Designing a minibinder against a Clostridium DUF3343 protein

The target is a DUF3343 domain-containing protein from an unclassified Clostridium.

Target sequence, possibly one domain of the protein: MEQVRHYVLFPSHTEGMKLEGLLKKGKIKYTIVPTPRELSASCGISIMYDIQDEEKIKCIINNNSVNTLGLHSVNKKITNPYLG

Starting minibinder: GTYTITAEPWEDDDGNHVVNITLFDEDDGIWYNYSVFLTPDEGGNPDTILAFIDDPEDYSSRSARVKVSDDDSREVLLENRDEIREAFLEAIQ

Predicted starting complex, target first:
């Protein structure tokens, strides 16, 4: 199934952990996932979020001076490998 | 707390095999997240995930497992590992 997924990229694990803590404090749903191959980044992991939260996430990043490599949207094919 | 628990296994066309474990605390609205990244030779064998759920701190193998999570998520995962195990087993049938 193809879906548009939304990611925040960051330059290091340290910035990723900082953002994760802030999203948790802000009560925002987030998921830690591998960085999509289409996106160029120095960190192999990224934070995936629901588009409804994007503006709140931008505010959190700006207000707390989190160093990110931006917000990106990618169309991905994903499946559950355990379901036939 | 009272938690809504989701275990979501997935793979994509980049060759990633991931299990996202998410808990939502119904009482305070806080999300707890933990991700297990699997290598190709670990994917398809649910025993690897079950071992991780039972002891996420002791699972330090050279596999592609990556923890980008906080200590609170780890503690909540450990406190709820029976329910997380059941959610994972339900997700794979």
């Amino acid at each position: 199934m193809e879906q548009v997924r939304h990611y925040v990229l960051f330059p290091s694990h340290t910035e990723g952990m900082k953002l994760e803590g802030l999203l948790k404090k802000g009560k925002i749903k987030y998921t830690i996932v591998p960085t999509p191959r289409e996106l160029s980044a120095s960190c192999g992991i990224s934070i995936m979020y629901d588009i409804q939260d994007e503006e709140k996430i931008k505010c959190i990043i700006n207000n707390n001076s989190v160093n990110t490599l931006g917000l990106h949207s990618v169309n991905k094919k994903i499946t559950n490998p355990y379901l036939g | 707390g009272t938690y809504t628990i989701t275990a979501e296994p997935w793979e994509d066309d980049d060759g990633n095999h991931v299990v996202n474990i998410t808990l939502f605390d119904e009482d305070d609205g806080i999300w707890y997240n933990y991700s297990v990244f699997l290598t190709p030779d670990e994917g398809g064998n649910p025993d690897t995930i079950l071992a991780f759920i039972d002891d996420p701190e002791d699972y330090s193998s050279r596999s592609a497992r990556v923890k980008v999570s906080d200590d609170d998520s780890r503690e909540v995962l450990l406190e709820n590992r029976d329910e997380i195990r059941e959610a994972f087993l339900e997700a794979i049938q």

All structures and binding changes described here are a computational model's predictions rather than observations.

What happens when the first round changes the binder's serine 35 to glutamate and lysine 67 to glutamate? Predicted binding is greatly reduced, so the starting design remains the baseline. Ser35 hydrogen-bonded to the backbone of target Ile32; the longer Glu35 bonds to that of Val33 instead. Glu67 gains a hydrogen bond to target His13, but binder Asp12 loses its salt bridge to target Lys76. Either edit could be responsible.

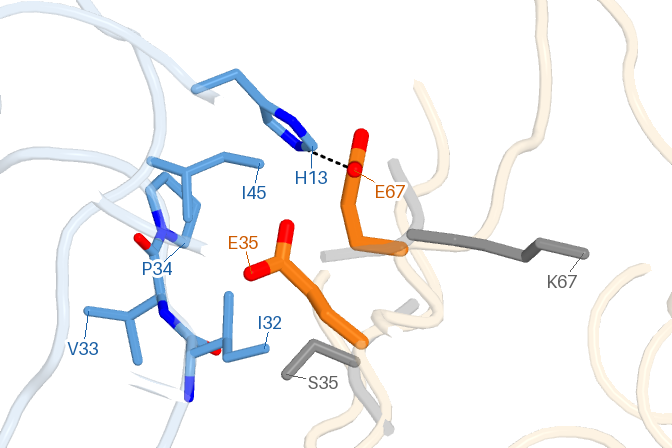
Serine 35 to glutamate and lysine 67 to glutamate near target His13, Ile32, Val33 and Pro34, with old side chains gray, new ones orange and target residues blue. Throughout, dashed lines are the polar contacts of just the one model drawn; only those that persist from model to model count as bonds in the text.

How does isoleucine 84 to valine, in the binder's second helix, fare? It is computed to be favorable and becomes the baseline. Neither side chain keeps steady contact with the target. Binder Tyr32 comes to rest against target Lys24 while hydrogen bonds elsewhere disappear, so the contacts offer no clear explanation.

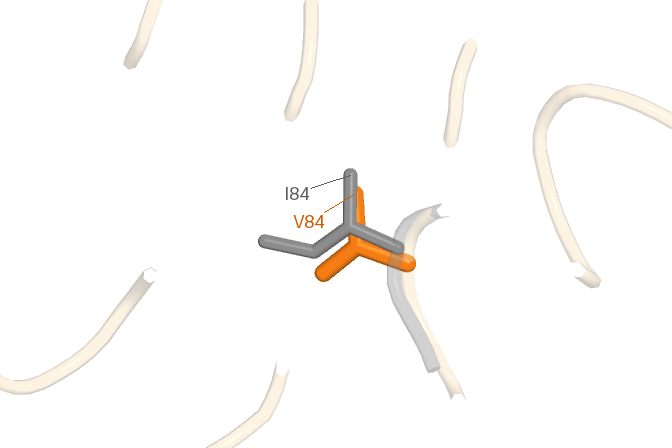
Isoleucine 84 to valine, with no target residue close enough to draw.

What comes of pairing tyrosine 59 to phenylalanine with lysine 67 to histidine? Predicted binding is improved, and both edits are kept. Binder position 59 stays out of contact. On the fourth strand, Lys67 had no steady partner in the baseline, whereas His67 lies against target Met17, Glu20 and Ile32 and hydrogen-bonds to Glu20. A ring with polar nitrogens plausibly suits this partly greasy, partly acidic patch, though the edit is not tested alone.

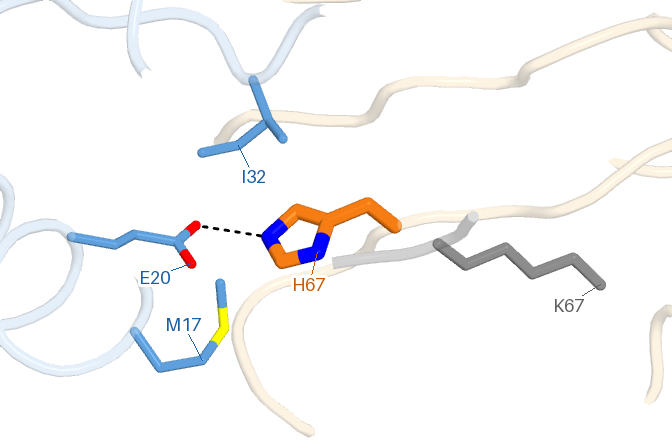
Lysine 67 to histidine, with target Met17, Glu20 and Ile32.

What does isoleucine 49 to leucine do in the binder's first helix? The design is less likely to bind, by the model, and the edit is dropped. Ile49 grazed target Tyr82; Leu49 loses that touch, and binder Pro9 parts from target Asn80. Leucine branches farther from the backbone, which may alter the local fit.

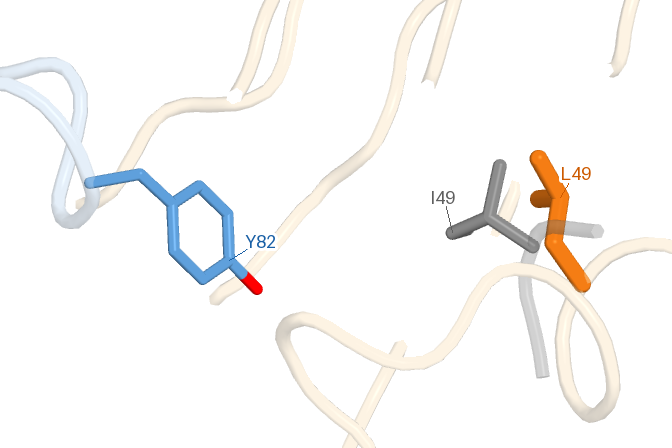
Isoleucine 49 to leucine, with target Tyr82.

The next round combines asparagine 20 to serine and phenylalanine 88 to asparagine; how does it compare? It scores below the baseline and is set aside. On the binder's second strand, Asn20 sat against target Thr31, which the shorter serine hardly reaches. In the second helix, Asn88 gives up the light contact that Phe88 had with target Tyr82. Either loss of surface could matter.

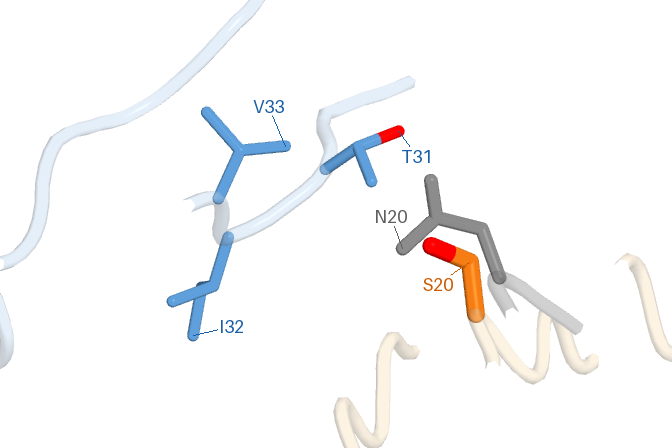
Asparagine 20 to serine, with target Thr31, Ile32 and Val33.

What follows from glutamate 11 to alanine, isoleucine 49 to valine and aspartate 72 to glutamate? The combination is predicted to be advantageous and becomes the baseline. On the binder's first strand, Ala11 preserves the backbone pairing with target Thr79 and the contact with Pro81, neither of which needs glutamate. Val49 still grazes target Tyr82, and binder Phe88 settles against that ring. The longer Glu72 forms a salt bridge with target Lys24 that Asp72 did not. No single edit can take the credit.

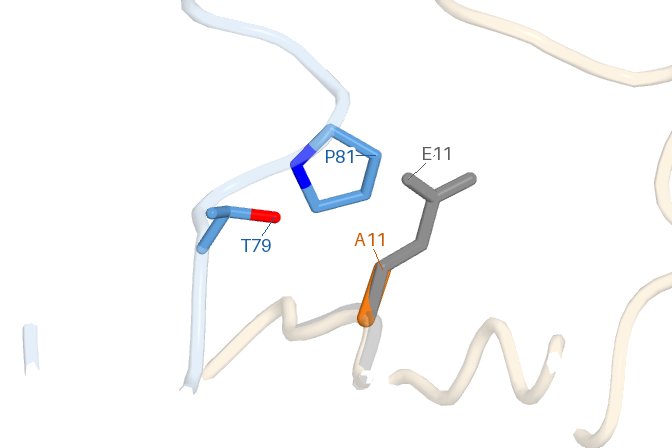
Glutamate 11 to alanine, with target Thr79 and Pro81.

How does the binder respond to aspartate 13 to lysine, phenylalanine 37 to histidine and aspartate 70 to asparagine? Predicted binding is reduced, and none is kept. Asp13 lay against target Lys77, where Lys13 now puts like charges together. His37, more polar than phenylalanine, retains target Val33 and Pro34 but loses Ile32. Neutral Asn70 forfeits the salt bridge to target Lys24. Each is a plausible cost.

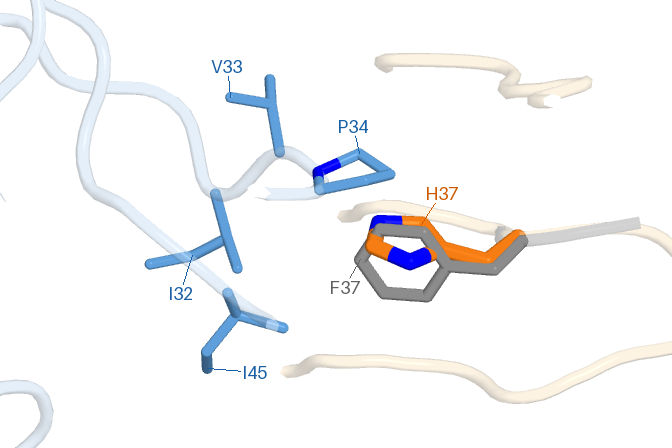
Phenylalanine 37 to histidine, with target Ile32, Val33, Pro34 and Ile45.

What about asparagine 16 to leucine together with asparagine 20 to serine? The pair is computed to be unfavorable, so the baseline stands. Binder Leu16 rests on target Pro34 as asparagine did. In this baseline Asn20 both contacts target Thr31 and hydrogen-bonds to the backbone of Ile32; Ser20 keeps only a faint touch on Thr31. Serine may be too short, though it has again come with another edit.

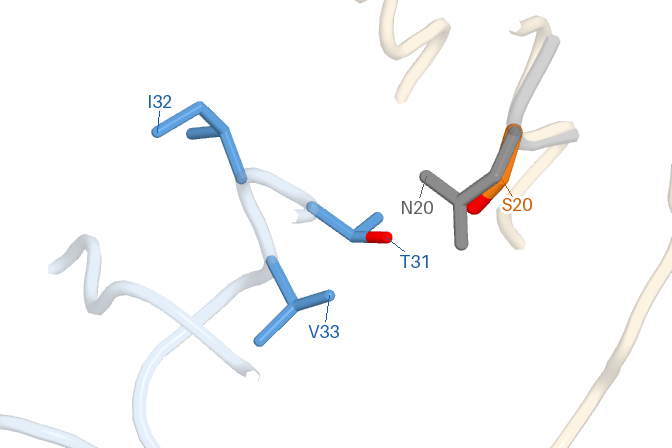
Asparagine 20 to serine, with target Thr31, Ile32 and Val33.

Where does glutamate 72 to tyrosine leave the design? Predicted binding is about unchanged, and Glu72 stays. Tyrosine makes no steady target contact, and both position 72 and binder Asp70 lose their salt bridges to target Lys24. Binder Trp31 gains a backbone hydrogen bond to that lysine, which may compensate. These salt bridges appear dispensable.

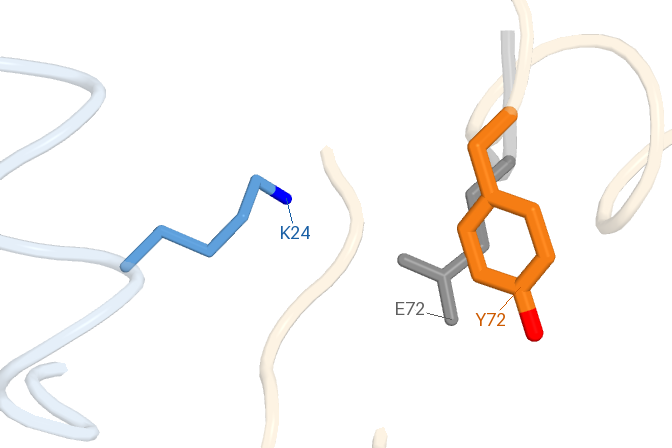
Glutamate 72 to tyrosine, with target Lys24.

What is the effect of aspartate 12 to asparagine, on the binder's first strand? The variant scores below the baseline and is discarded. Asp12 lay along target Lys76 and formed a salt bridge with it; Asn12 only skims Lys76, Lys77 and Ile78. Because the two side chains are nearly the same shape, this lone edit suggests that the negative charge matters.

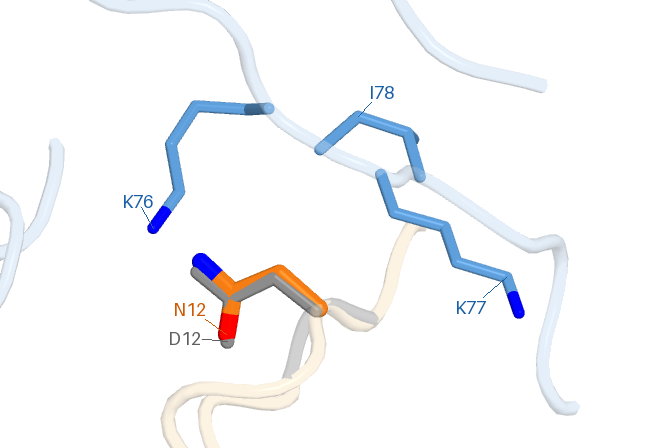
Aspartate 12 to asparagine, with target Lys76, Lys77 and Ile78.

How do alanine 11 to isoleucine and asparagine 33 to tyrosine fare together? The design is far less likely to bind, by the model, and both are dropped. Binder Ile11 keeps alanine's contacts. On the third strand, Tyr33 retains the hydrogen bond to the backbone of target Tyr30 and adds contact with Lys29, but loses asparagine's bond to the Tyr30 side chain. The salt bridge from binder Asp12 to target Lys76 also breaks. Added bulk at either site may disturb the fit.

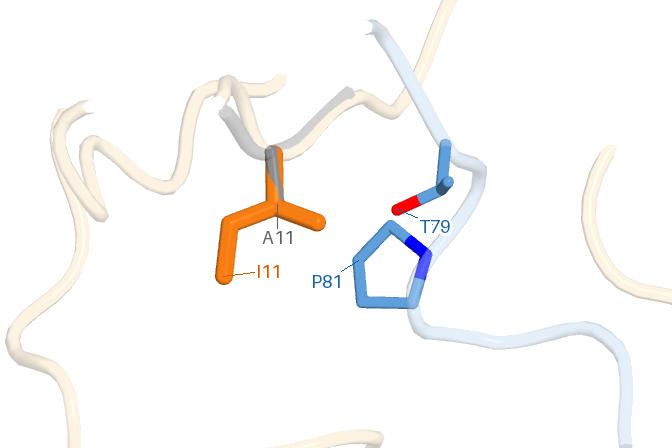
Alanine 11 to isoleucine, with target Thr79 and Pro81.

What results from asparagine 20 to tyrosine with aspartate 28 to serine? Predicted binding is reduced, and the baseline holds. Binder Ser28 maintains the backbone hydrogen bond to target Lys27. Tyr20 covers target Thr31 and Val33 but gives up the bond to the Ile32 backbone, while binder Trp10 loses Val33 and Pro34. The large ring may be displacing its neighbor.

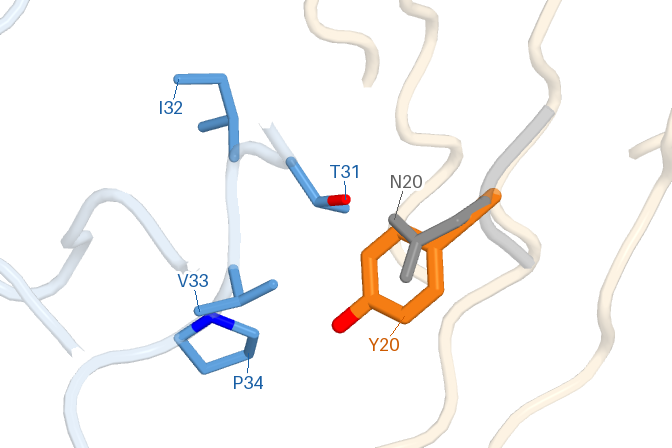
Asparagine 20 to tyrosine, with target Thr31, Ile32, Val33 and Pro34.

Another round brings alanine 11 to phenylalanine, asparagine 45 to aspartate and glutamine 93 to phenylalanine; what is the outcome? The set is predicted to be very damaging and is not kept. Binder Phe11 still meets target Thr79 and Pro81, while positions 45 and 93 merely brush target Tyr82 and Leu83, respectively, as before. Binder Asn20 loses its hydrogen bond and Asp13 gains others, which hardly explains so large a drop.

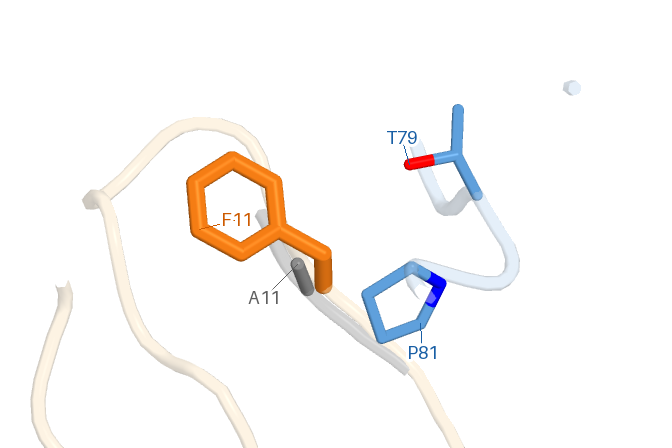
Alanine 11 to phenylalanine, with target Thr79 and Pro81.

What does isoleucine 92 to alanine do near the binder's C-terminus? It is predicted to be tolerated, with no real gain, so Ile92 remains. Alanine still contacts target Tyr82, suggesting that this end of the second helix has little need for a large side chain.

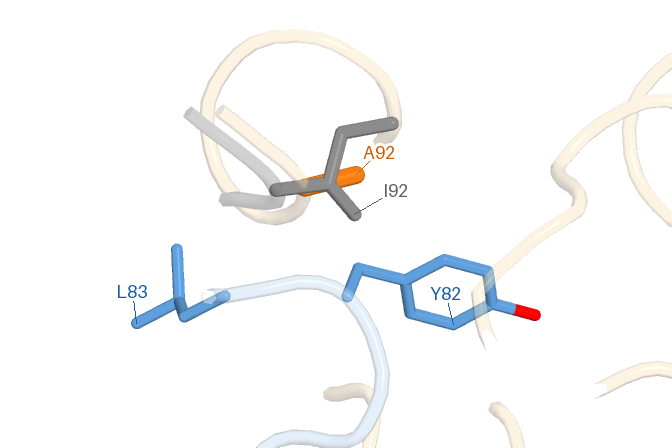
Isoleucine 92 to alanine, with target Tyr82 and Leu83.

How does a binder with alanine 11 to glutamine and histidine 17 to phenylalanine compare? It scores below the baseline, and neither edit is carried forward. Gln11 repeats alanine's contacts. On the second strand, Phe17 lies against target Pro81 and Tyr82 as histidine did, but has no ring nitrogen to hydrogen-bond with Tyr82. That may be the cost, although the edits cannot be separated.

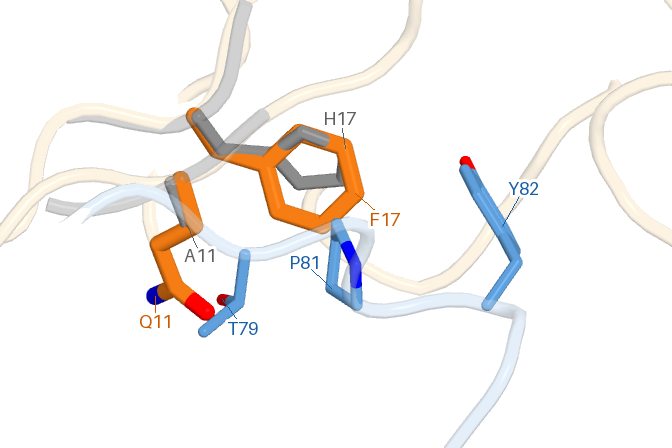
Alanine 11 to glutamine and histidine 17 to phenylalanine, with target Thr79, Pro81 and Tyr82.

What happens with proline 9 to histidine, aspartate 12 to tryptophan and glycine 43 to valine? Predicted binding is sharply reduced, and the baseline stays. The binder shifts on the target. Pro9 sat against target Asn80 and Tyr82, whereas His9 only skims Tyr82 and Leu83, and Val43 loses glycine's slight contacts. Trp12 abandons target Lys76 for Val33 and Pro34, which binder Trp10 vacates. The tryptophans may compete for one patch.

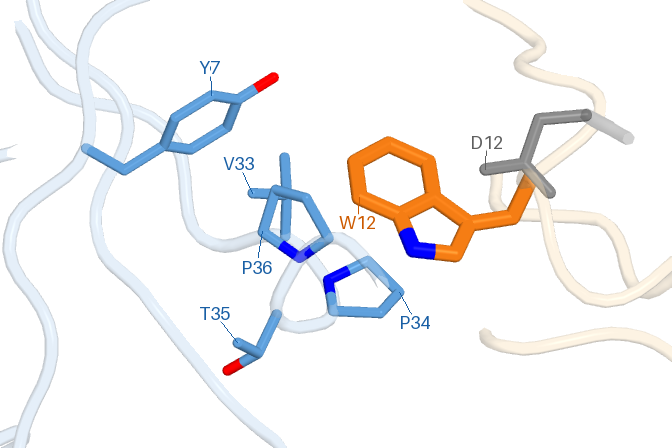
Aspartate 12 to tryptophan, with the old binder laid onto the new pose, near target Tyr7, Val33, Pro34, Thr35 and Pro36.

What comes of aspartate 28 to isoleucine alongside isoleucine 30 to valine? The design scores about level with the baseline and does not replace it. Binder position 28 bonds to target Lys27 through its backbone, which fits its acceptance of a very different side chain. The shorter Val30 keeps target Lys24 and releases Lys27, apparently at little cost.

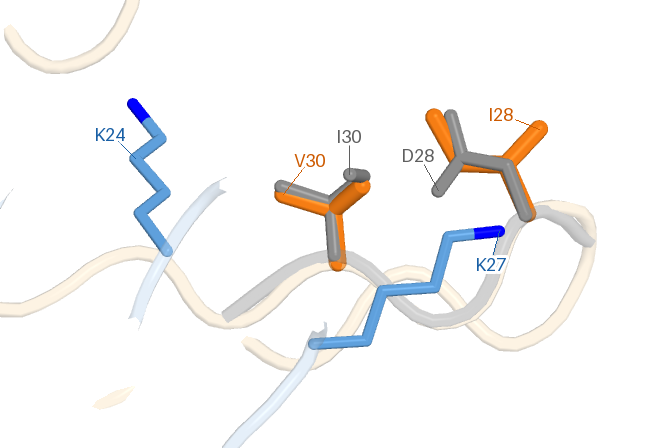
Isoleucine 30 to valine and aspartate 28 to isoleucine, with target Lys24 and Lys27.

How does tryptophan 31 to tyrosine fare on the binder's third strand? Predicted binding is essentially unchanged, and Trp31 is retained. Tyrosine covers the same target residues, Lys27, Ile28 and Lys29, so a smaller aromatic ring seems sufficient. Binder Asn20 loses its hydrogen bond here too, so that bond alone is unlikely to explain other rounds' setbacks.

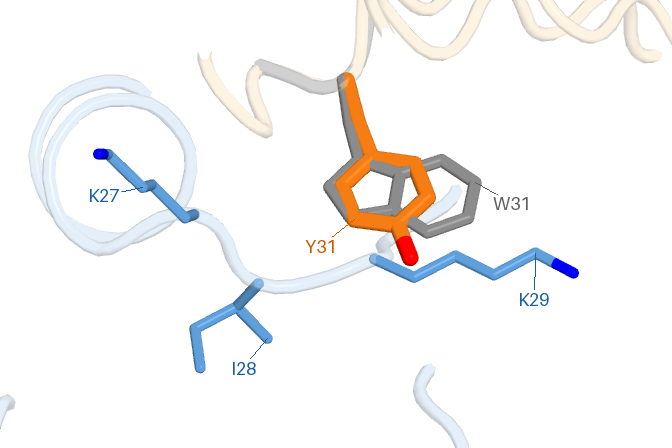
Tryptophan 31 to tyrosine, with target Lys27, Ile28 and Lys29.

What is the result of aspartate 12 to tryptophan, tyrosine 32 to aspartate and phenylalanine 37 to leucine? The trio is computed to be strongly unfavorable and is dropped. Binder Trp12 touches target Lys76 without a salt bridge and again reaches Pro34, which binder Trp10 loses. Leu37 holds target Pro34 but not Ile32 or Val33. Asp32 swaps tyrosine's packing against target Lys24 for a salt bridge, which seems too little to offset the rest.

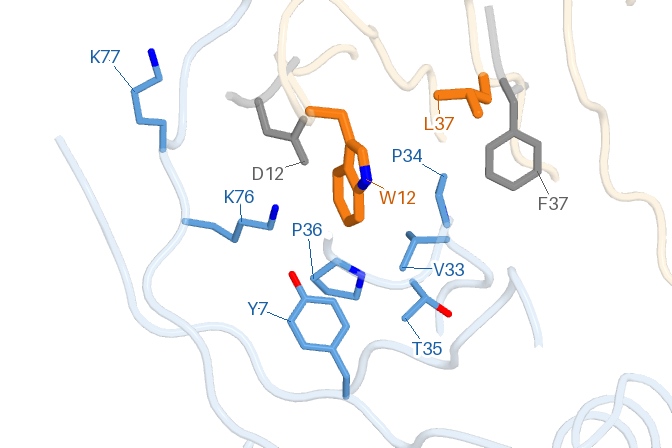
Aspartate 12 to tryptophan and phenylalanine 37 to leucine, near target Val33, Pro34 and Lys76.

The best design overall comes from the sixth round and carries Ala11, Val49, Phe59, His67, Glu72 and Val84. It scores far above the start, and its predicted interface is confident.

Final sequence: GTYTITAEPWADDDGNHVVNITLFDEDDGIWYNYSVFLTPDEGGNPDTVLAFIDDPEDFSSRSARVHVSDDESREVLLENRDEVREAFLEAIQ

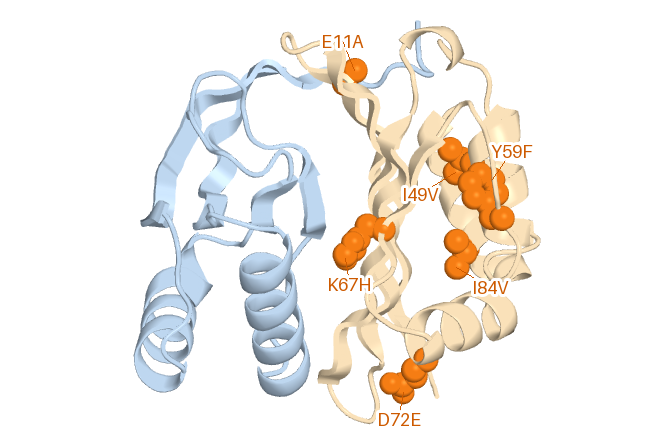
The whole final complex, with the target pale blue, the binder pale orange and side chains that differ from the start as orange spheres.

The predictions favor a binder that covers the target's hydrophobic Ile32, Val33 and Pro34 with aromatic side chains, here Trp10 and Phe37, and lines the neighboring backbone with small polar ones, here Asn20, Asn33 and Ser35. Binder position 11 pairs with target Thr79 through its backbone, and alanine suffices. Binder Pro9 and His17 meet target Tyr82, while His67 appears to suit target Glu20 and Ile32. Many of these preferences rest on combined edits and remain tentative.

The clearest side-chain preference at the interface is for a negative charge at binder position 12, facing target Lys76. The predictions also discourage leucine at 49 and, less directly, bulk at 11, 12 and 33, lysine at 13, and replacing Asn20 or Phe37. Binder positions 28, 30, 31, 72 and 92 accept the substitutions tried on their own or with each other, so the computed interface seems to depend more on the lysine-facing aspartate and the close fit along the strands than on these edges.